Researcher: The target is bifunctional adenosylcobalamin biosynthesis protein from Alphaproteobacteria.

Target sequence: MANITLILGGVRSGKSAFAEQFVLQKKKQAVYIATAEVFDEKMQERVDLHKERRGKQWQETTAPLNILTKLQQFNQLKNIILVDCLTVWLGNLFHYQKNIESHVSSLVEGLKDIQTEIVFVASEVGLGVMPDNQLAREFCDHAGKLNQAISEAASQVYFVAASLPLKLKG

Starting minibinder: SLEEEIKERYRELRKEIKEFFEKALKENREEGIEGEFDEEFFEKALNVIDNAGDDEEDMQEILRYYFYFLLDYYFGSYDF

The predicted pose of the binder on its target:
Amino acid sequence: MANITLILGGVRSGKSAFAEQFVLQKKKQAVYIATAEVFDEKMQERVDLHKERRGKQWQETTAPLNILTKLQQFNQLKNIILVDCLTVWLGNLFHYQKNIESHVSSLVEGLKDIQTEIVFVASEVGLGVMPDNQLAREFCDHAGKLNQAISEAASQVYFVAASLPLKLKG
Amino acid sequence: SLEEEIKERYRELRKEIKEFFEKALKENREEGIEGEFDEEFFEKALNVIDNAGDDEEDMQEILRYYFYFLLDYYFGSYDF
């Protein structure tokens, strides 16, 4: 079973920076799995800047929908894998109109067959400003359930606020 | 039929999303906020909605704009 760390935070919390540092300090081959799917030029520019910032020590790949397949591809003890982020992955499931519960269950079950260390980043959506619409409320309900499911599988959970990690589990 | 129920649900979602983006555009114009989610972004999103048909691909494009904005602006999920 993989050693799983979940890193939570809100908007501008520093959660991704903390996750990157957490991975790099392990002194293994860092693998970055981006869940974002680029669909316009402004977004591509953001992606390119962040890839340049991360640097060449990262092996980078994408998994907008198929996180488990990519985890299996990089399932080697020399690696540590950062998935950034589960909340964007859930958004992908919504806009492709996938069965949410089925995909979450498949991911959680498939994690049992991964041996390498995994670090997941996810947004904490319950403490922020909520837009007033039903689709956003439905999304947040699923995001909370996803975070609970992953935290149950995780051996460690951090909550990052103002660039400072608070260990919630482990 | 199932197909007719799906199309009615798409129309309901489209209306909700359109109202969401119309409100966001109005607020953006009043506040003059710059950045990733400027007037051009919201006008583009509303144009996609206004030109959409009732099929799955059109709905997916609308939802892509919606979740990009929702997740990045409100939850900071697009950290790349």

Modeller: All structures and mutation effects here are computed predictions, not measurements.

Researcher: The binder's F20, in helix 1, rests against target P131. Is F to Q at position 20 predicted to be a gain-of-affinity mutation?

Modeller: No, it reduces predicted affinity, so the starting design remains the incumbent. Glutamine keeps the P131 contact and hydrogen-bonds to target N133, but binder E16 loses its hydrogen bonds to the backbone of target Q134 and L135. The new bond may not repay that loss.

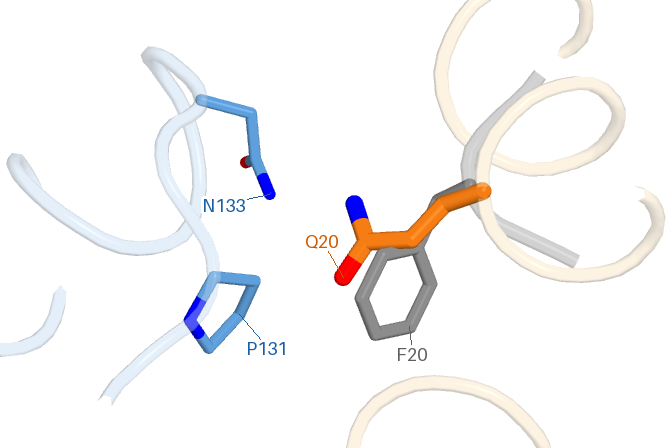
F to Q at position 20 near target P131 and N133, with the old side chain gray, the new one orange and target residues blue. Dashes in these pictures mark polar contacts in a single prediction; the text follows the consensus of the predictions, so the two can differ.

Researcher: Binder Y68, in helix 3, touches target F39 and M43 and hydrogen-bonds to R46. Does modelled binding get worse or better with Y to F at position 68?

Modeller: Most likely neither, and the incumbent stays. Phenylalanine gives up the hydrogen bond but still meets F39 and M43, suggesting that the hydroxyl is dispensable.

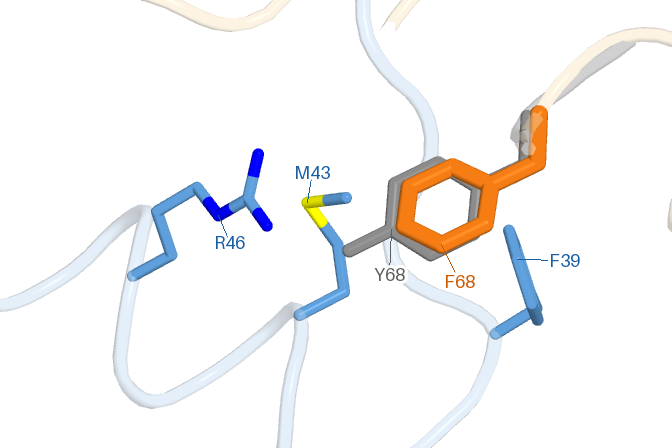
Y to F at position 68, with target F39, M43 and R46.

Researcher: Binder F67, in helix 3, nestles among target G91, F94, H95, L135 and F139. How does F to L at position 67 change predicted affinity?

Modeller: It probably lowers it sharply, so F67 stays. Leucine reaches only F94 and H95, and nearby binder L63 loses its packing too. Leucine is hydrophobic but seems too small to span this pocket.

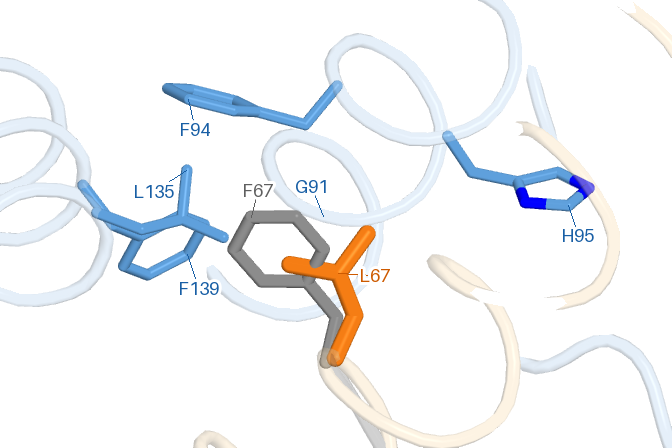
F to L at position 67, with target G91, F94, H95, L135 and F139.

Researcher: Binder E16, in helix 1, touches target N133 and Q134 and bonds to the backbone of Q134 and L135. Binder Y74, in helix 3, leans on target P131. Is an affinity gain expected from E to Q at position 16 with Y to L at position 74?

Modeller: No, predicted affinity falls steeply, and neither is kept. Leucine still meets P131, but glutamine finds no stable contact, and binder I17 and F20 lose theirs. Glutamate may anchor helix 1 by accepting hydrogen bonds from the target backbone, though this variant cannot separate the mutations.

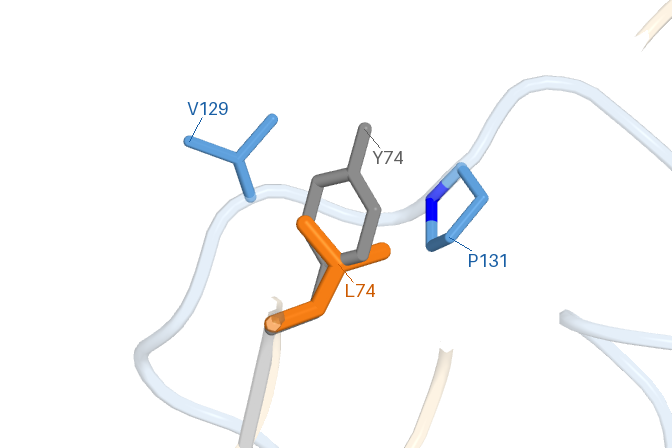
Y to L at position 74, with target V129 and P131.

Researcher: Binder D72, in helix 3, forms a salt bridge with target R46. Is predicted binding worse or better with D to N at position 72?

Modeller: Most likely neither, so the incumbent holds. Neutral asparagine only grazes R46, while the backbone of binder F80 gains a hydrogen bond to target H50. The salt bridge appears to add little overall.

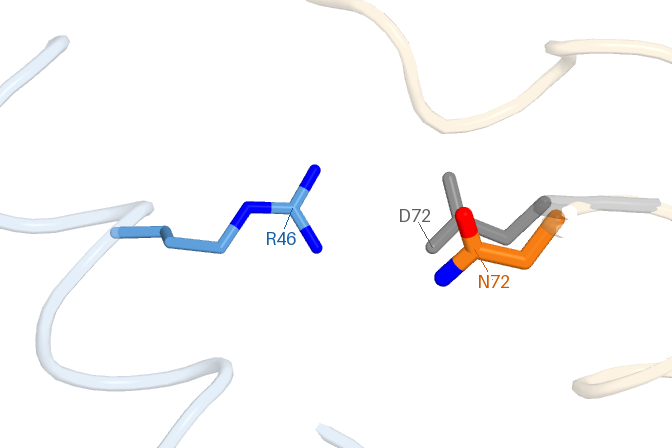
D to N at position 72, with target R46.

Researcher: Binder Q60, in helix 3, lies against target Y96. What does Q to S at position 60 do to computed affinity?

Modeller: It probably raises it, and this variant becomes the incumbent. Serine hydrogen-bonds to target Q97 and the backbone of H95, and the backbone of binder E56 also bonds to Q97. The short polar side chain may let this part of the helix settle against the target.

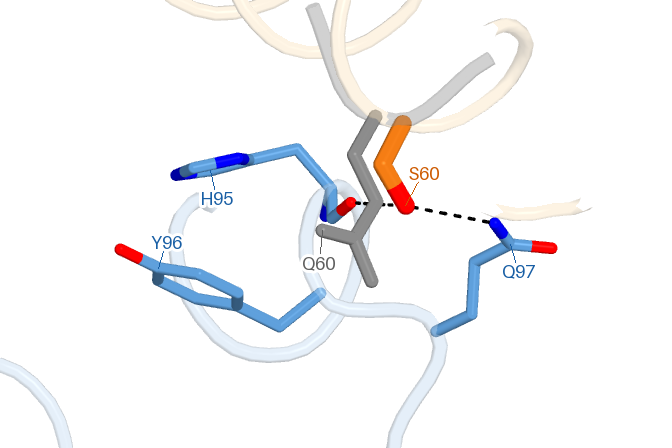
Q to S at position 60, with target H95, Y96 and Q97.

Researcher: Binder loop residue E36 touches target R46 and sits near the similarly charged D40. Binder R64, in helix 3, contacts target F39 and H95 and bonds to the F39 backbone. Do E to Y at position 36 and R to G at position 64 bring a predicted affinity gain?

Modeller: Yes, predicted affinity improves, and both join S60 in the incumbent. Y36 lies against target K42 and R46, hydrogen-bonding to them and to the M43 backbone. G64 makes scant contact, and binder D38 loses its salt bridge to target K42. Replacing charge repulsion with aromatic packing plausibly helps, but neither mutation can be credited alone.

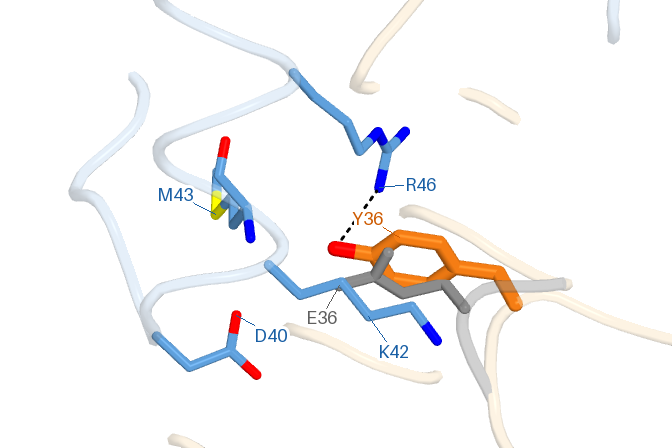
E to Y at position 36, with target D40, K42, M43 and R46.

Researcher: Binder L70, in helix 3, meets target P131, A136 and F139. Does modelled binding weaken or strengthen with L to F at position 70?

Modeller: Most likely neither, so leucine stays. The ring keeps those contacts and adds target M130, but binder Y66 loses its hydrogen bonds to target N133 and A136. The gains and losses may cancel.

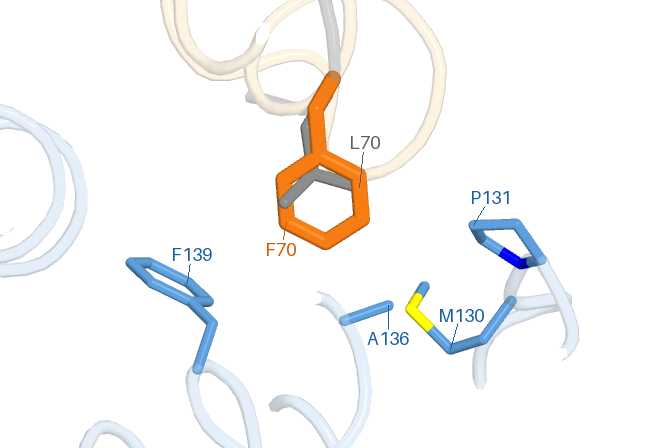
L to F at position 70, with target M130, P131, A136 and F139.

Researcher: In the incumbent, F67 contacts target F94, L135 and F139. How does F to M at position 67 affect predicted affinity?

Modeller: It probably lowers it, and the variant is dropped. Methionine reaches the same residues plus target G91, so its contacts alone don't explain the decline. Taken with the leucine variant, this suggests the pocket prefers a broad, rigid aromatic ring.

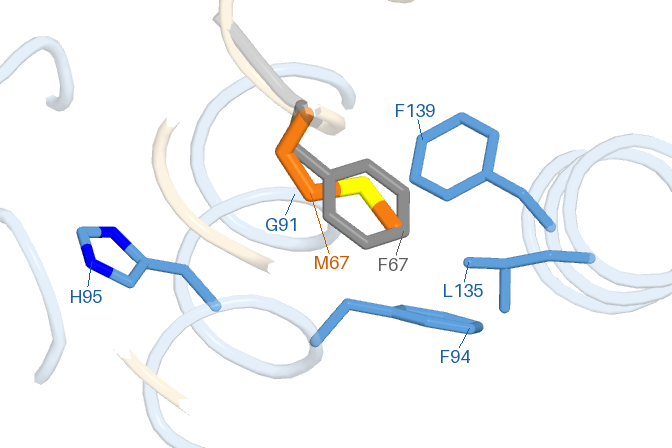
F to M at position 67, with target G91, F94, H95, L135 and F139.

Researcher: Binder S77, in the tail after helix 3, touches target T87 and hydrogen-bonds to S123, while binder L70 meets target P131, A136 and F139. Is S to A at position 77 with L to F at position 70 expected to improve affinity?

Modeller: No, predicted affinity is about unchanged, and neither carries forward. F70 again adds target M130, while A77 only brushes target C85, V88 and S123. Since F70 alone is also neutral, the serine's hydrogen bond seems unnecessary.

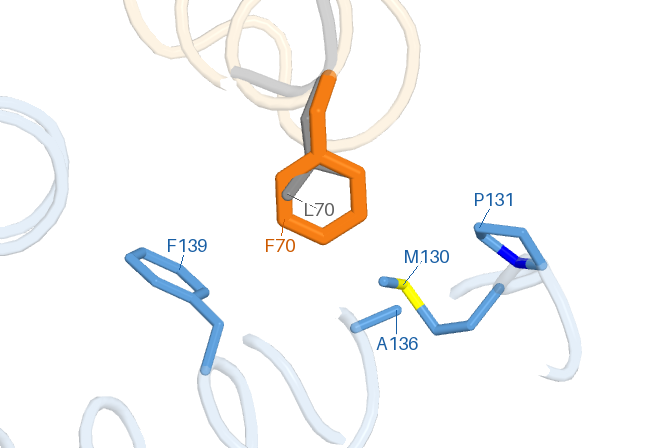
L to F at position 70 in the paired variant, with target M130, P131, A136 and F139.

Researcher: Binder L71, in helix 3, presses against target T87 and F139. Does computed binding get worse or better with L to G at position 71?

Modeller: Much worse, most likely, so L71 stays. Glycine has no lasting contact, and binder L70 also loses touch with F139. Removing the side chain probably leaves a hydrophobic cavity, and glycine may loosen the helix.

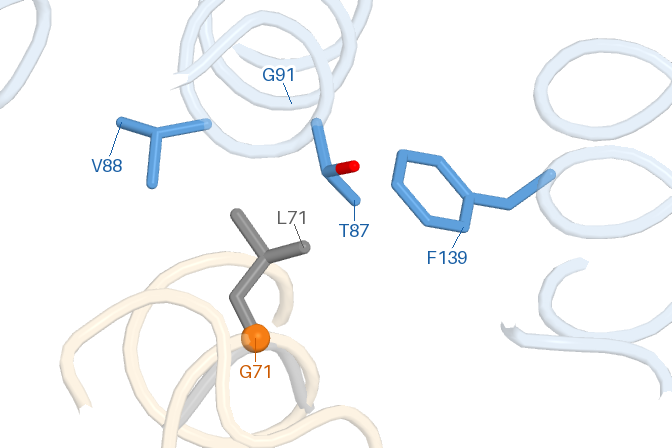
L to G at position 71, with target T87, V88, G91 and F139.

Researcher: Binder G64 hardly reaches target F39 and H95, while binder Y68 rests on target F39 and M43. How do G to K at position 64 and Y to H at position 68 change predicted affinity?

Modeller: They probably lower it, leaving the incumbent in place. Lysine makes contact with F39 and H95, but histidine keeps only F39. A smaller, more polar ring may suit this hydrophobic patch poorly, although lysine could also be responsible.

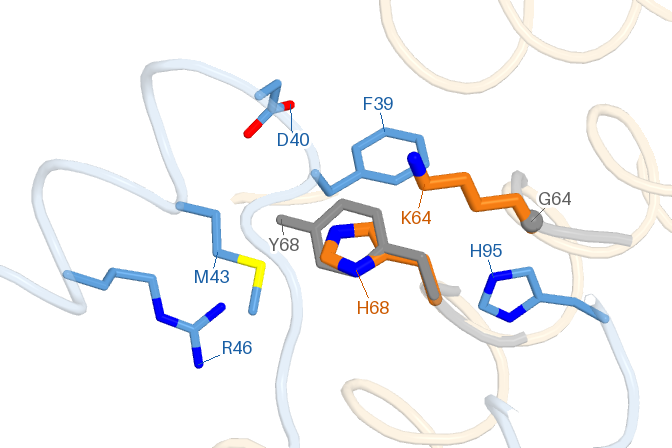
Y to H at position 68 and G to K at position 64, with target F39, D40, M43, R46 and H95.

Researcher: Binder R9, in helix 1, forms a salt bridge with target E138. Is R to K at position 9 a predicted gain-of-affinity mutation?

Modeller: No, modelled affinity is essentially unchanged, and arginine stays. Lysine keeps the charge but has no consistent partner, while binder D38 regains its bridge to target K42. Either the E138 bridge matters little or the regained one compensates.

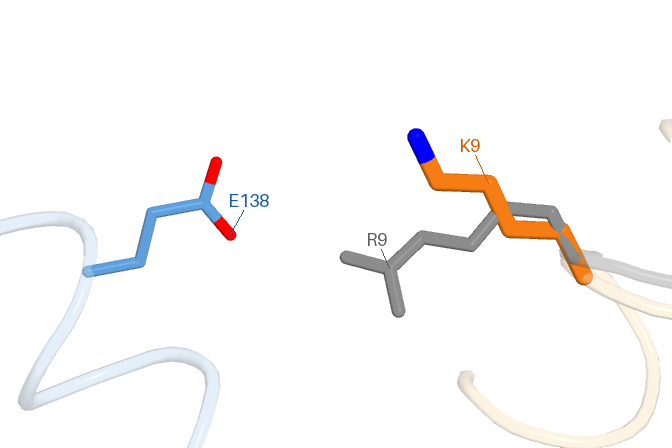
R to K at position 9, with target E138.

Researcher: Binder Y66, in helix 3, touches target L135 and hydrogen-bonds to N133 and the A136 backbone. Is binding expected to be worse or better with Y to I at position 66?

Modeller: Worse, most likely, so tyrosine is retained. Isoleucine still touches L135 but cannot make those bonds, and binder F20 loses contact with target P131. Tyrosine's reach and hydroxyl probably help secure this stretch of the target.

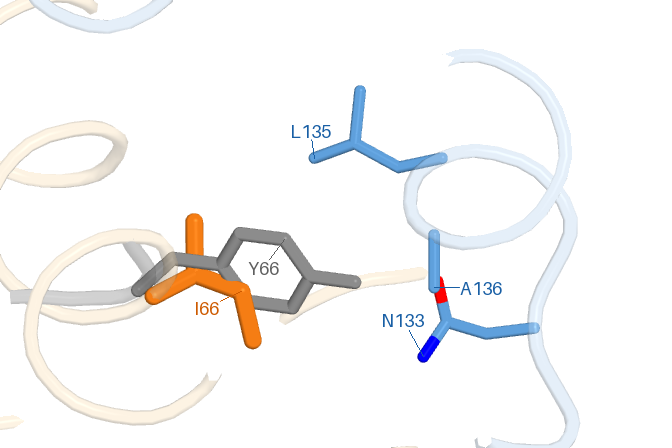
Y to I at position 66, with target N133, L135 and A136.

Researcher: Binder Y10, in helix 1, touches and hydrogen-bonds to target Q97. Y78, in the binder's tail, sits against target A36, M43 and V88, its backbone bonding to R46. How do Y to L at position 10 and Y to V at position 78 change computed affinity?

Modeller: They probably lower it greatly, and neither is adopted. Both smaller side chains merely skim the former partners, and binder G76 loses its backbone bond to target K15. Lost aromatic packing is a likely cause, though each mutation's share is unknown.

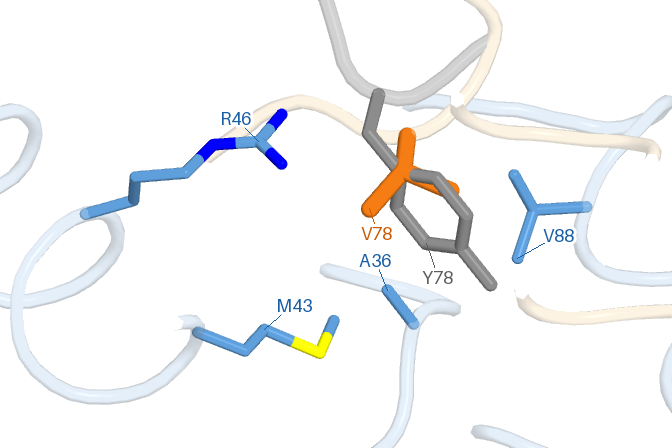
Y to V at position 78, with target A36, M43, R46 and V88.

Researcher: Which design comes out best overall?

Modeller: The incumbent with Q to S at position 60, E to Y at position 36 and R to G at position 64. It is predicted to bind better than the start, with a confidently modelled interface.

Final sequence: SLEEEIKERYRELRKEIKEFFEKALKENREEGIEGYFDEEFFEKALNVIDNAGDDEEDMSEILGYYFYFLLDYYFGSYDF

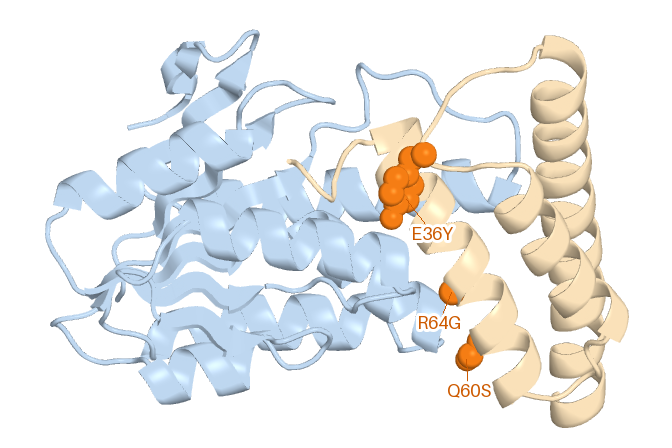
The whole final complex, with the target pale blue, the binder pale orange and side chains that differ from the start as orange spheres.

Researcher: What does this target want from a binder?

Modeller: The predictions favor a hydrophobic face on binder helix 3: an aromatic ring at 67 against target F94, L135 and F139, leucine at 71 against target T87 and F139, and tyrosine or phenylalanine at 68 over target F39 and M43. Around that core, they favor hydrogen bonds from tyrosine at 66 and a small serine at 60. Paired mutations give less certain support for binder Y36 with G64, and for keeping E16, Y74, Y10 and Y78.

They argue against shrinking the core side chains, replacing the ring at 67 with a flexible chain, or putting polar glutamine at 20. The binder's salt bridges at 9 and 72 and its hydroxyls at 68 and 77 each appear optional, and extra bulk at 70 brings no predicted gain.